# Designing a minibinder against a MarR family transcriptional regulator

This site on a MarR family transcriptional regulator mixes arginines and lysines with tryptophans and exposed loop backbone. A binder has to cover the nonpolar surfaces while compensating the charged and polar groups beside them for the water they lose.

Target sequence: MTLIKIKRVYEDPEPTDGYRVLVDRLWPRGMKKEHLKYDAWEKGITPSSELRKWFHENPIGNWESFSAMYRKELETSEAVQDFLTKIKSYETITLLYASKEPVRNHARILQQFLETHLGES

Starting design, an 89-residue helical minibinder: DAEEELEEIQEGLTENSDEYSEKLSQAADLLREYRENAASPEELIKFLKRLISVLKELRKRVGNEDADLYDELNDILEEAEEILKAAQS

Here is the predicted structure of the unmutated complex.
């Protein structure tokens, strides 16, 4: 069963990271292309533009609704189904994100969703 | 240097759209760094005019098909224009 980690893009890469996937919509600030070690950039499994904009209007107040809406987007996404199939061939993947927020960030929701659905092939 | 990085961004605009977000991120970082470290007001004004030109070209190529990128670009462009206006007064 694939191990799924999350890590900020600014943390040092480790050999135990496995397949490294950037899961932000926009390229991280302060990160040169040559310095970020990543294997894939999966924009299609990130929250929709409308959901992101709505969340950022009031991050604390909107977090619970954002979480529910993002999970619903993931449930109906062909990109997520393709991604789930792809990652089964790896021992470990690491989802990379830029946000400073350790709890209220989409990468944590994505991690939990993928963990729940990996056994459903 | 800043001018060389700006040329690299401009040259990259002819490449595929997956790199526009990276080019915008580079431009934003460059704006922040050069604002504080320009050798003279005249060099800052010259740099800002070039950066704004590059950002406007990037905006044309992005269009409104990528709302996140388009909105981020407009925010950075507005910031650059405000700094230019202040530097010219």
């Amino acid at each position: 069963m694939t191990l799924i980690k999350i890590k900020r893009v600014y943390e040092d890469p480790e050999p135990t990271d496995g397949y490294r996937v950037l899961v932000d919509r926009l390229w991280p600030r302060g990160m040169k292309k040559e310095h970020l070690k990543y294997d894939a950039w999966e924009k299609g499994i990130t929250p929709s533009s409308e959901l992101r904009k709505w969340f950022h209007e009031n991050p604390i107040g909107n977090w619970e609704s954002f979480s529910a809406m993002y999970r619903k987007e993931l449930e109906t996404s062909e990109a997520v189904q393709d991604f789930l199939t792809k990652i089964k061939s790896y021992e470990t993947i690491t989802l990379l994100y830029a946000s400073k927020e350790p709890v209220r960030n989409h990468a944590r929701i994505l991690q939990q969703f993928l963990e729940t659905h990996l056994g459903e092939s | 240097d800043a001018e060389e990085e700006l040329e690299e961004i401009q040259e990259g605009l002819t490449e595929n759209s997956d790199e526009y977000s990276e080019k915008l991120s580079q431009a934003a970082d460059l704006l922040r760094e050069y604002r504080e470290n320009a050798a003279s007001p005249e060099e800052l004004i010259k740099f800002l005019k070039r950066l704004i030109s590059v950002l406007k070209e990037l905006r044309k190529r992005v269009g409104n098909e990528d709302a996140d990128l388009y909105d981020e670009l407009n925010d950075i462009l507005e910031e650059a224009e405000e700094i230019l206006k202040a530097a010219q007064s």

All structures and outcomes here are computed rather than measured, with each effect resting on how a structure prediction model rates the interface. The binder meets the target through its second and fourth helices. Each variant is built on the current lead and compared with it, and residues belong to the binder unless marked as the target's.

## D18R/D66G/D71E

This variant comes out far behind the starting design in the prediction. Originally, D71 forms a salt bridge with target K53, D18 grazes target W41 and K43, and loop residue D66 has no stable partner. The model cannot place the variant reliably. Removing two acids and adding an arginine may suit this basic surface poorly.

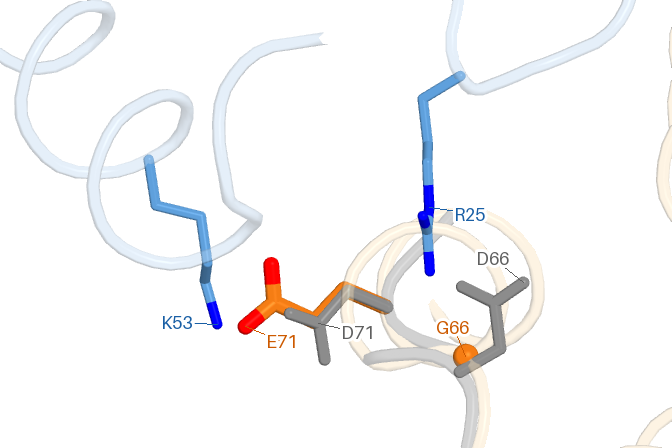
D71E and D66G overlaid on the earlier pose, with old side chains in gray, new ones in orange, and target R25 and K53 in blue. Here and below, any dashes link polar atoms that lie close in one sampled model; the text follows the consensus of the predictions, so the two can differ.

## D66E/E72K

The pair is predicted to destabilize the complex. E72, on helix 4, normally lies against target L26 and pairs with target R29, while D66 has no lasting contact. No dependable pose emerges, but a lysine at 72 would plausibly turn attraction to that arginine into repulsion.

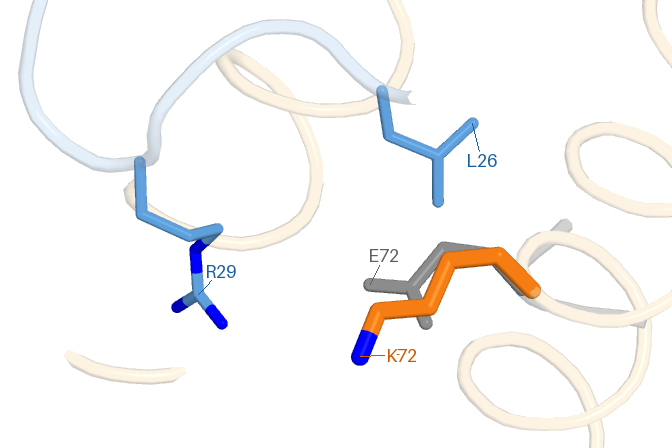
E72K beside target L26 and R29.

## E22I/A38G

Predicted affinity increases, and this variant becomes the current lead. On helix 2, E22 rests against target W27 and K33. I22 keeps both and reaches target W41, which D18 now also lies against. A branched hydrocarbon probably suits these tryptophans better than a carboxylate does, although A38G, in a loop off the interface, may contribute.

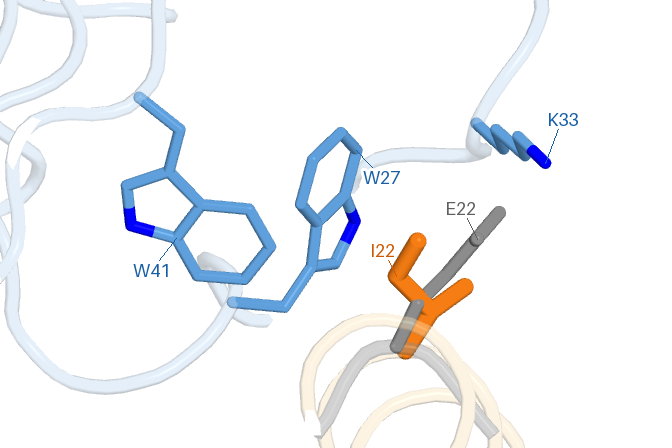
E22I with target W27, K33 and W41.

## D29I/A67E

This combination underperforms in silico. On helix 2, I29 trades a hydrogen bond to the backbone of target G30 for packing against target G30, M31 and K32. On helix 4, E67 only brushes target K53. S21 and S25 gain contacts, but D18, A28 and D68 lose packing, suggesting that isoleucine shifts the fit at a cost to other positions.

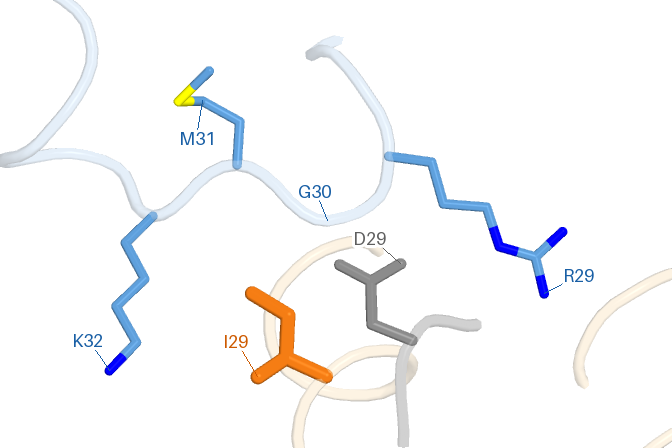
D29I along target R29, G30, M31 and K32.

## A28G/E72Q

By the model, this variant is much less likely to bind. Q72 still touches target L26 but loses the salt bridge to target R29, and G28 lacks the methyl group that lay against the same arginine. Binder R32 also ends up near that positive charge. Both changes thus appear to withdraw support from one target side chain.

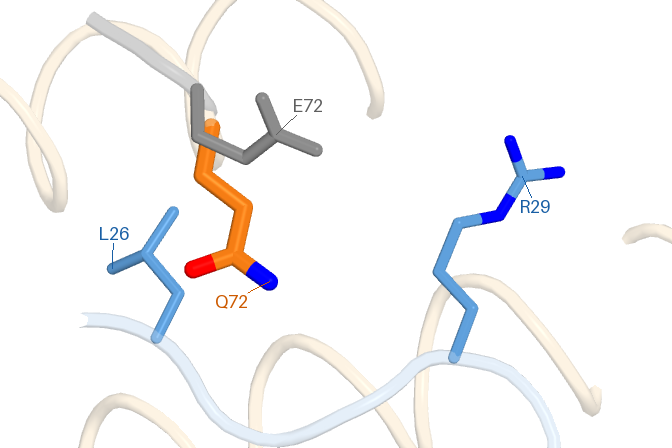
E72Q next to target L26 and R29.

## S25A/A67E/I83A

These changes are predicted to stabilize the complex and are carried forward. A25 stays against target W27, giving up serine's hydrogen bond to the backbone of target P28. Where A67 only skimmed target S49, E67 forms a salt bridge with target K53, and D66 gains one with target R25. Position 83 is off the interface. The added charge pairs may outweigh the lost bond, though A67E also occurs in the unfavorable D29I/A67E and is never tested alone.

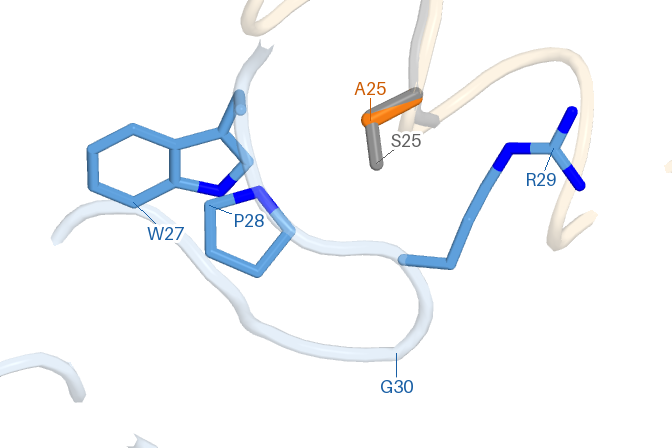
S25A beside target W27, P28, R29 and G30.

## D18M/S21L/D71W

Predicted affinity decreases sharply. In the current lead, D18 touches target W41 and pairs with target K43, S21 hydrogen-bonds to the backbone of target W27, and D71 pairs with target K53. The variant has no trustworthy pose, plausibly because its hydrophobic side chains cannot replace those polar interactions.

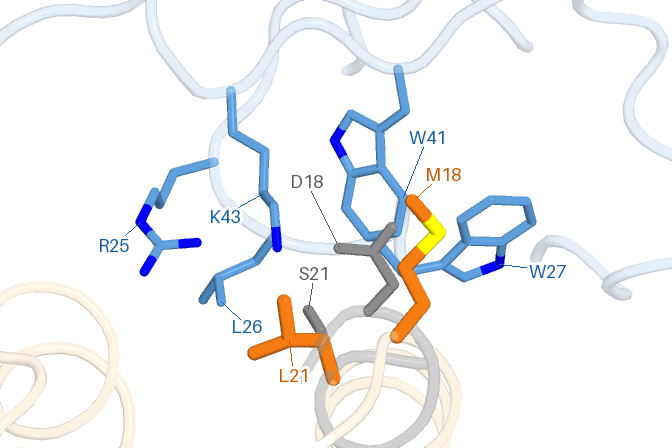
S21L and D18M among target L26, W27, W41 and K43.

## Y20R/Y34M

This variant outperforms in silico and takes over as the current lead. Neither helix 2 position holds a steady contact with the target, before or after. Elsewhere, D68 gains packing against target L26 and D66 loses its bridge to target R25. These shifts do not clearly explain the gain.

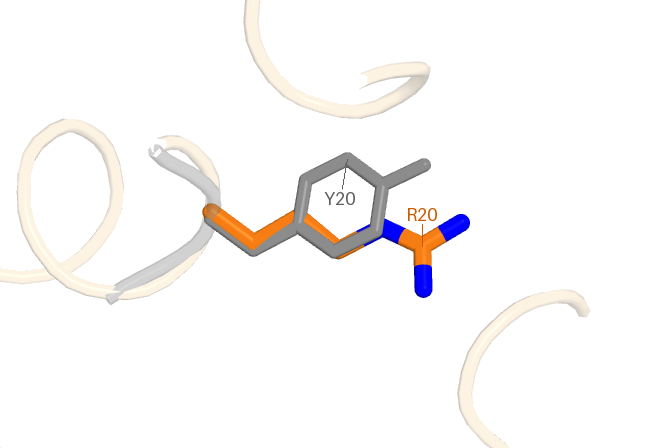
Y20R, with no target residue close enough to draw.

## E67R/D68R

The double charge reversal is predicted to destabilize the complex severely. It removes the acid paired with target K53, along with D68, which bridges target R25 and R52 and hydrogen-bonds to target S49. The resulting arrangement is uncertain, but arginines would be expected to repel this basic cluster.

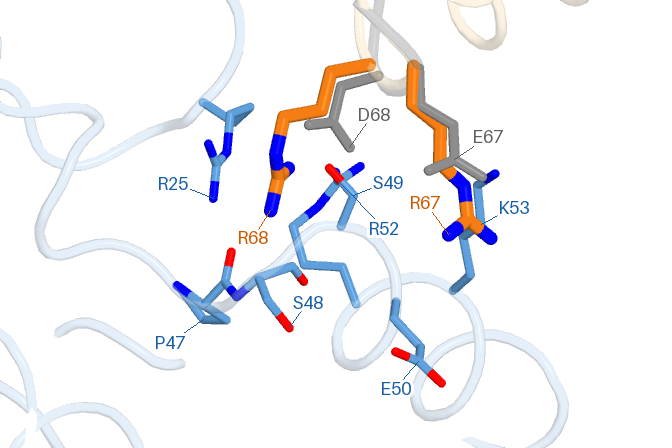
D68R and E67R overlaid on the earlier pose, near target R25, S49, R52 and K53.

## D18S/D29P/D68T

This set falls far behind in the prediction, and the model finds no reliable placement. The replaced aspartates engage target K43, the backbone of target G30, and target R25 and R52, respectively. Lost charge is a likely cause, and proline may also distort helix 2.

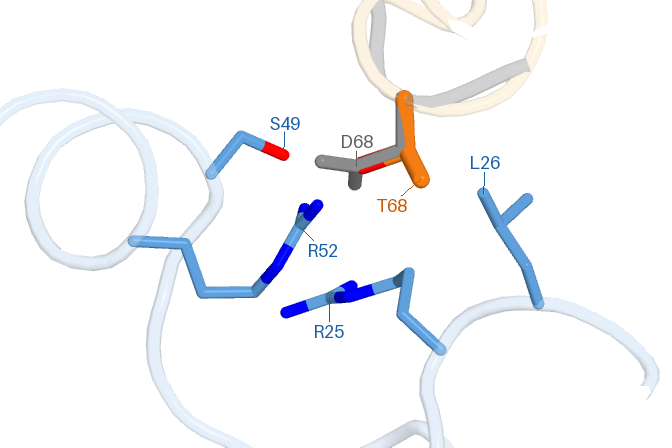
D68T overlaid on the earlier pose, with target R25, L26, S49 and R52.

## A28G/D29N

Binding becomes less likely, by the model. N29 preserves the hydrogen bond to target G30, while G28 again loses contact with target R29, which gains D75 as a partner. The cost could come from the missing methyl, glycine's weak helix preference or the lost charge at 29.

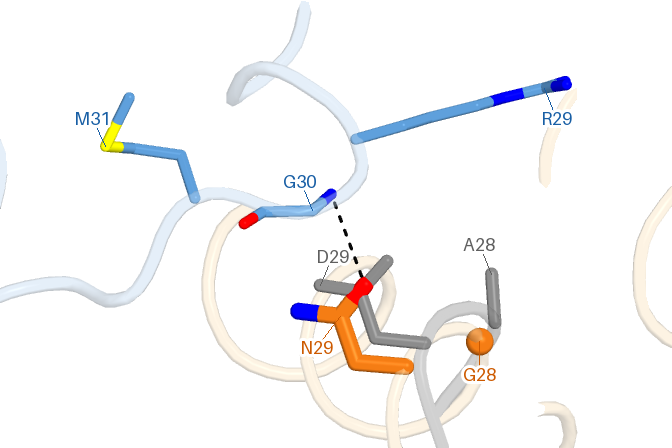
D29N and A28G beside target R29, G30 and M31.

## S21V/L69A

This pair underperforms badly in silico. V21 lies against target L26, W27 and W41 but has no hydroxyl to bond with the target backbone. Position 69 remains marginal, and D68 loses its packing against target L26. Extra nonpolar contact may be a poor substitute for serine's hydrogen bond, though shrinking L69 could also matter.

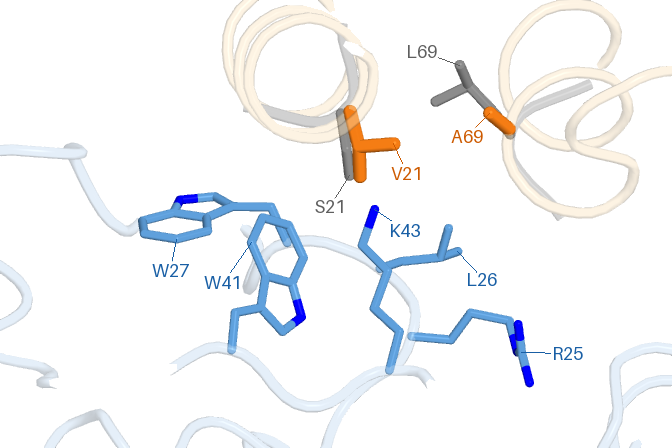
S21V and L69A with target L26, W27 and W41.

## E15N/L58Y

The variant comes out ahead in the prediction, so both changes are kept. Neither loop position 15 nor helix 3 position 58 steadily touches the target in either form. D68 loses some packing against target S49, which leaves the improvement unexplained by contacts.

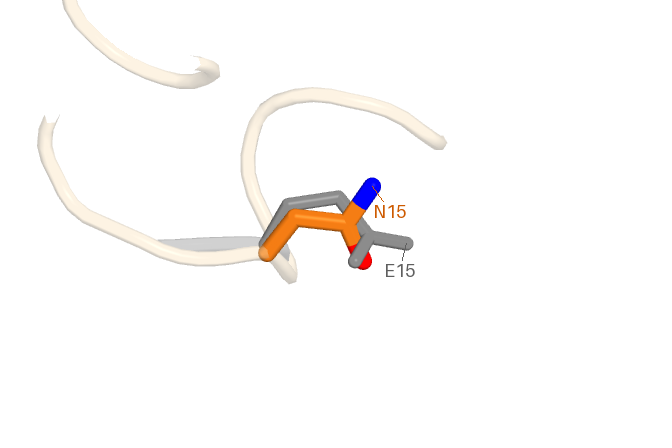
E15N, with no target residue within drawing range.

## V62F/L73A/L84I

Predicted affinity increases, making this the current lead. Position 62 on helix 3 and positions 73 and 84 on helix 4 stay out of the interface, while D68 stops packing against target L26. The contacts offer no explanation, though repacking within the binder is possible.

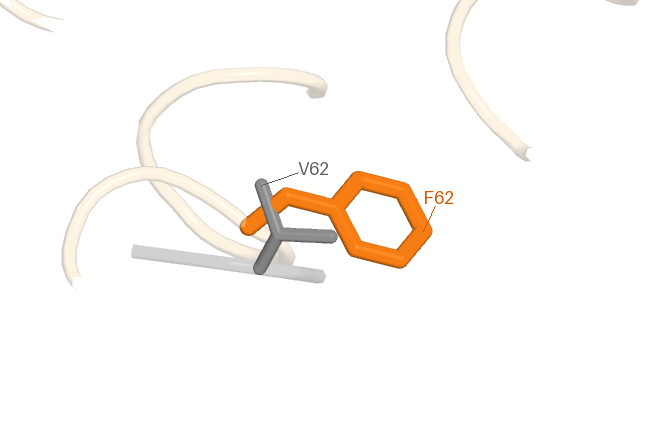
V62F, with no target residue near enough to show.

## D18S/L69I

The model makes this variant far less likely to bind. S18 still touches target W41, but a hydrogen bond replaces the salt bridge to target K43. I69 loses leucine's faint contact with target L26. The charge at 18 may be important, or leucine may support the local structure, since both variants that replace L69 fare poorly.

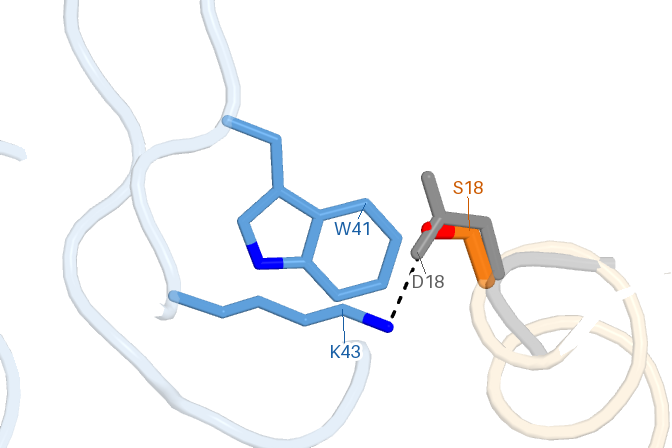
D18S beside target W41 and K43.

## S21T/D68N/E79N

Together these changes are predicted to destabilize the complex greatly, leaving no credible pose. In the current lead, D68 pairs with target R25 and R52, and E79 on helix 4 pairs with target R29. Neutral amides cannot form those salt bridges. Threonine retains a hydroxyl, but its methyl might crowd the approach to the backbone of target W27.

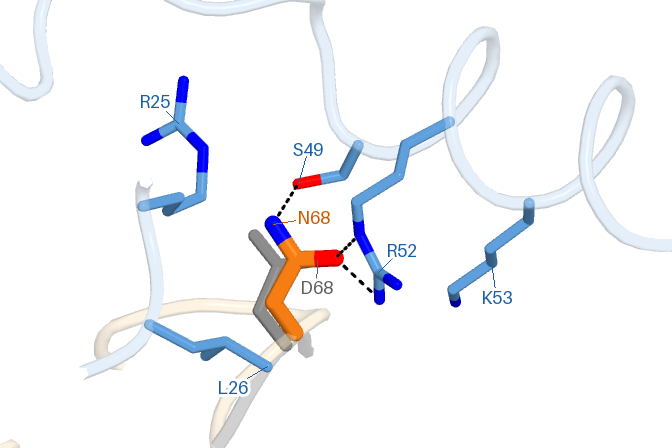
D68N among target R25, S49 and R52.

## A25R/D29E/E72D

A large decrease in predicted affinity follows. R25 in the binder extends alanine's contact with target W27 to target L26 and R29 and adds a backbone hydrogen bond, but it brings like charges together. Target R29 loses its bridges to positions 72 and 79 and its packing with A28, while E29 loses the bond to target G30. Both acid swaps preserve charge, so their weakened contacts suggest that reach matters too.

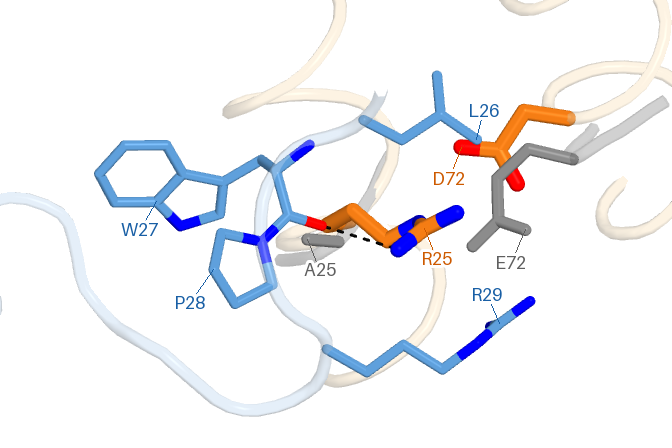
A25R and E72D with target L26, W27, P28 and R29.

## S17A/D68E/E79K

This variant lands well behind in the prediction, by a large margin. The longer E68 keeps the salt bridge to target R52 but loses the one to target R25 and the hydrogen bond to target S49. K79 puts a positive charge beside target R29, and position 17 stays peripheral. D66 and D75 pick up bridges to target R25 and R29, apparently without making up the loss.

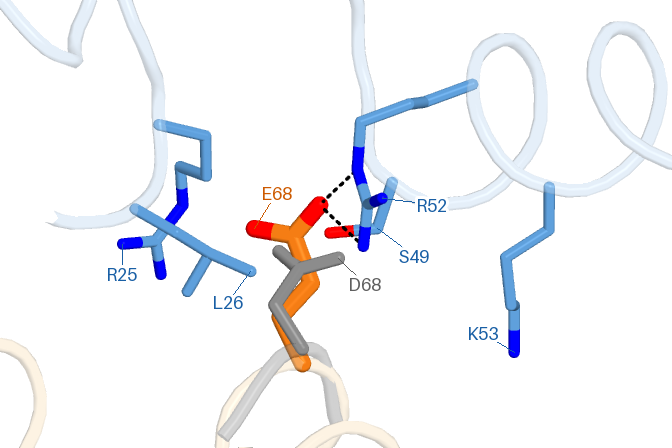
D68E near target R25, S49 and R52.

## E15N/Y20R/E22I/S25A/Y34M/A38G/L58Y/V62F/A67E/L73A/I83A/L84I

The best design overall is the lead reached with V62F/L73A/L84I. It carries all the retained changes and comes out far ahead of the start in the prediction, with a confidently modelled interface.

Final sequence: DAEEELEEIQEGLTNNSDERSIKLAQAADLLREMRENGASPEELIKFLKRLISVLKEYRKRFGNEDEDLYDEANDILEEAEEAIKAAQS

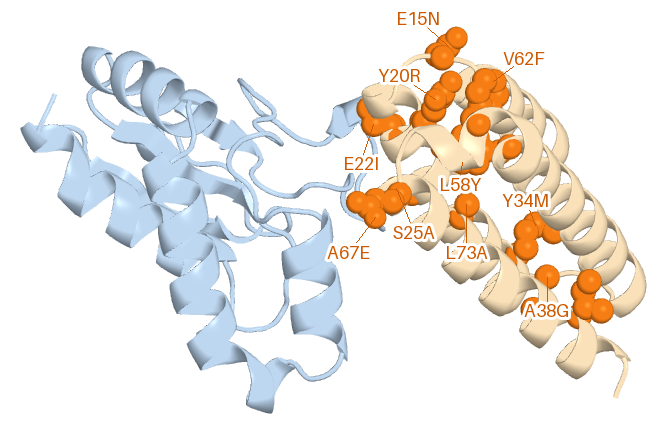
The final complex, with the target in pale blue, the binder in pale orange and side chains that differ from the start as orange spheres.

## What this target wants from a binder

The predictions favor a compact nonpolar patch surrounded by well-placed acids. Because every variant combines changes, the preferences at single positions are inferences.

On helix 2, they favor isoleucine at 22 against target W27 and W41, and alanines at 25 and 28 against target W27 and R29. Short polar side chains, S21 and D29, bond to the target's loop backbone, and D18 pairs with target K43.

On helix 4, they favor aspartate at 68 to join target R25, S49 and R52, acids at 67 and 71 for target K53, and glutamates at 72 and 79 for target R29. Leucine at 69 appears worth keeping, and positions outside the interface are worth varying.

The predictions argue against placing positive charges opposite the target's basic residues, neutralizing or resizing the paired acids, putting glycine at 28, and trading the hydrogen bonds at 21 and 29 for hydrophobic bulk.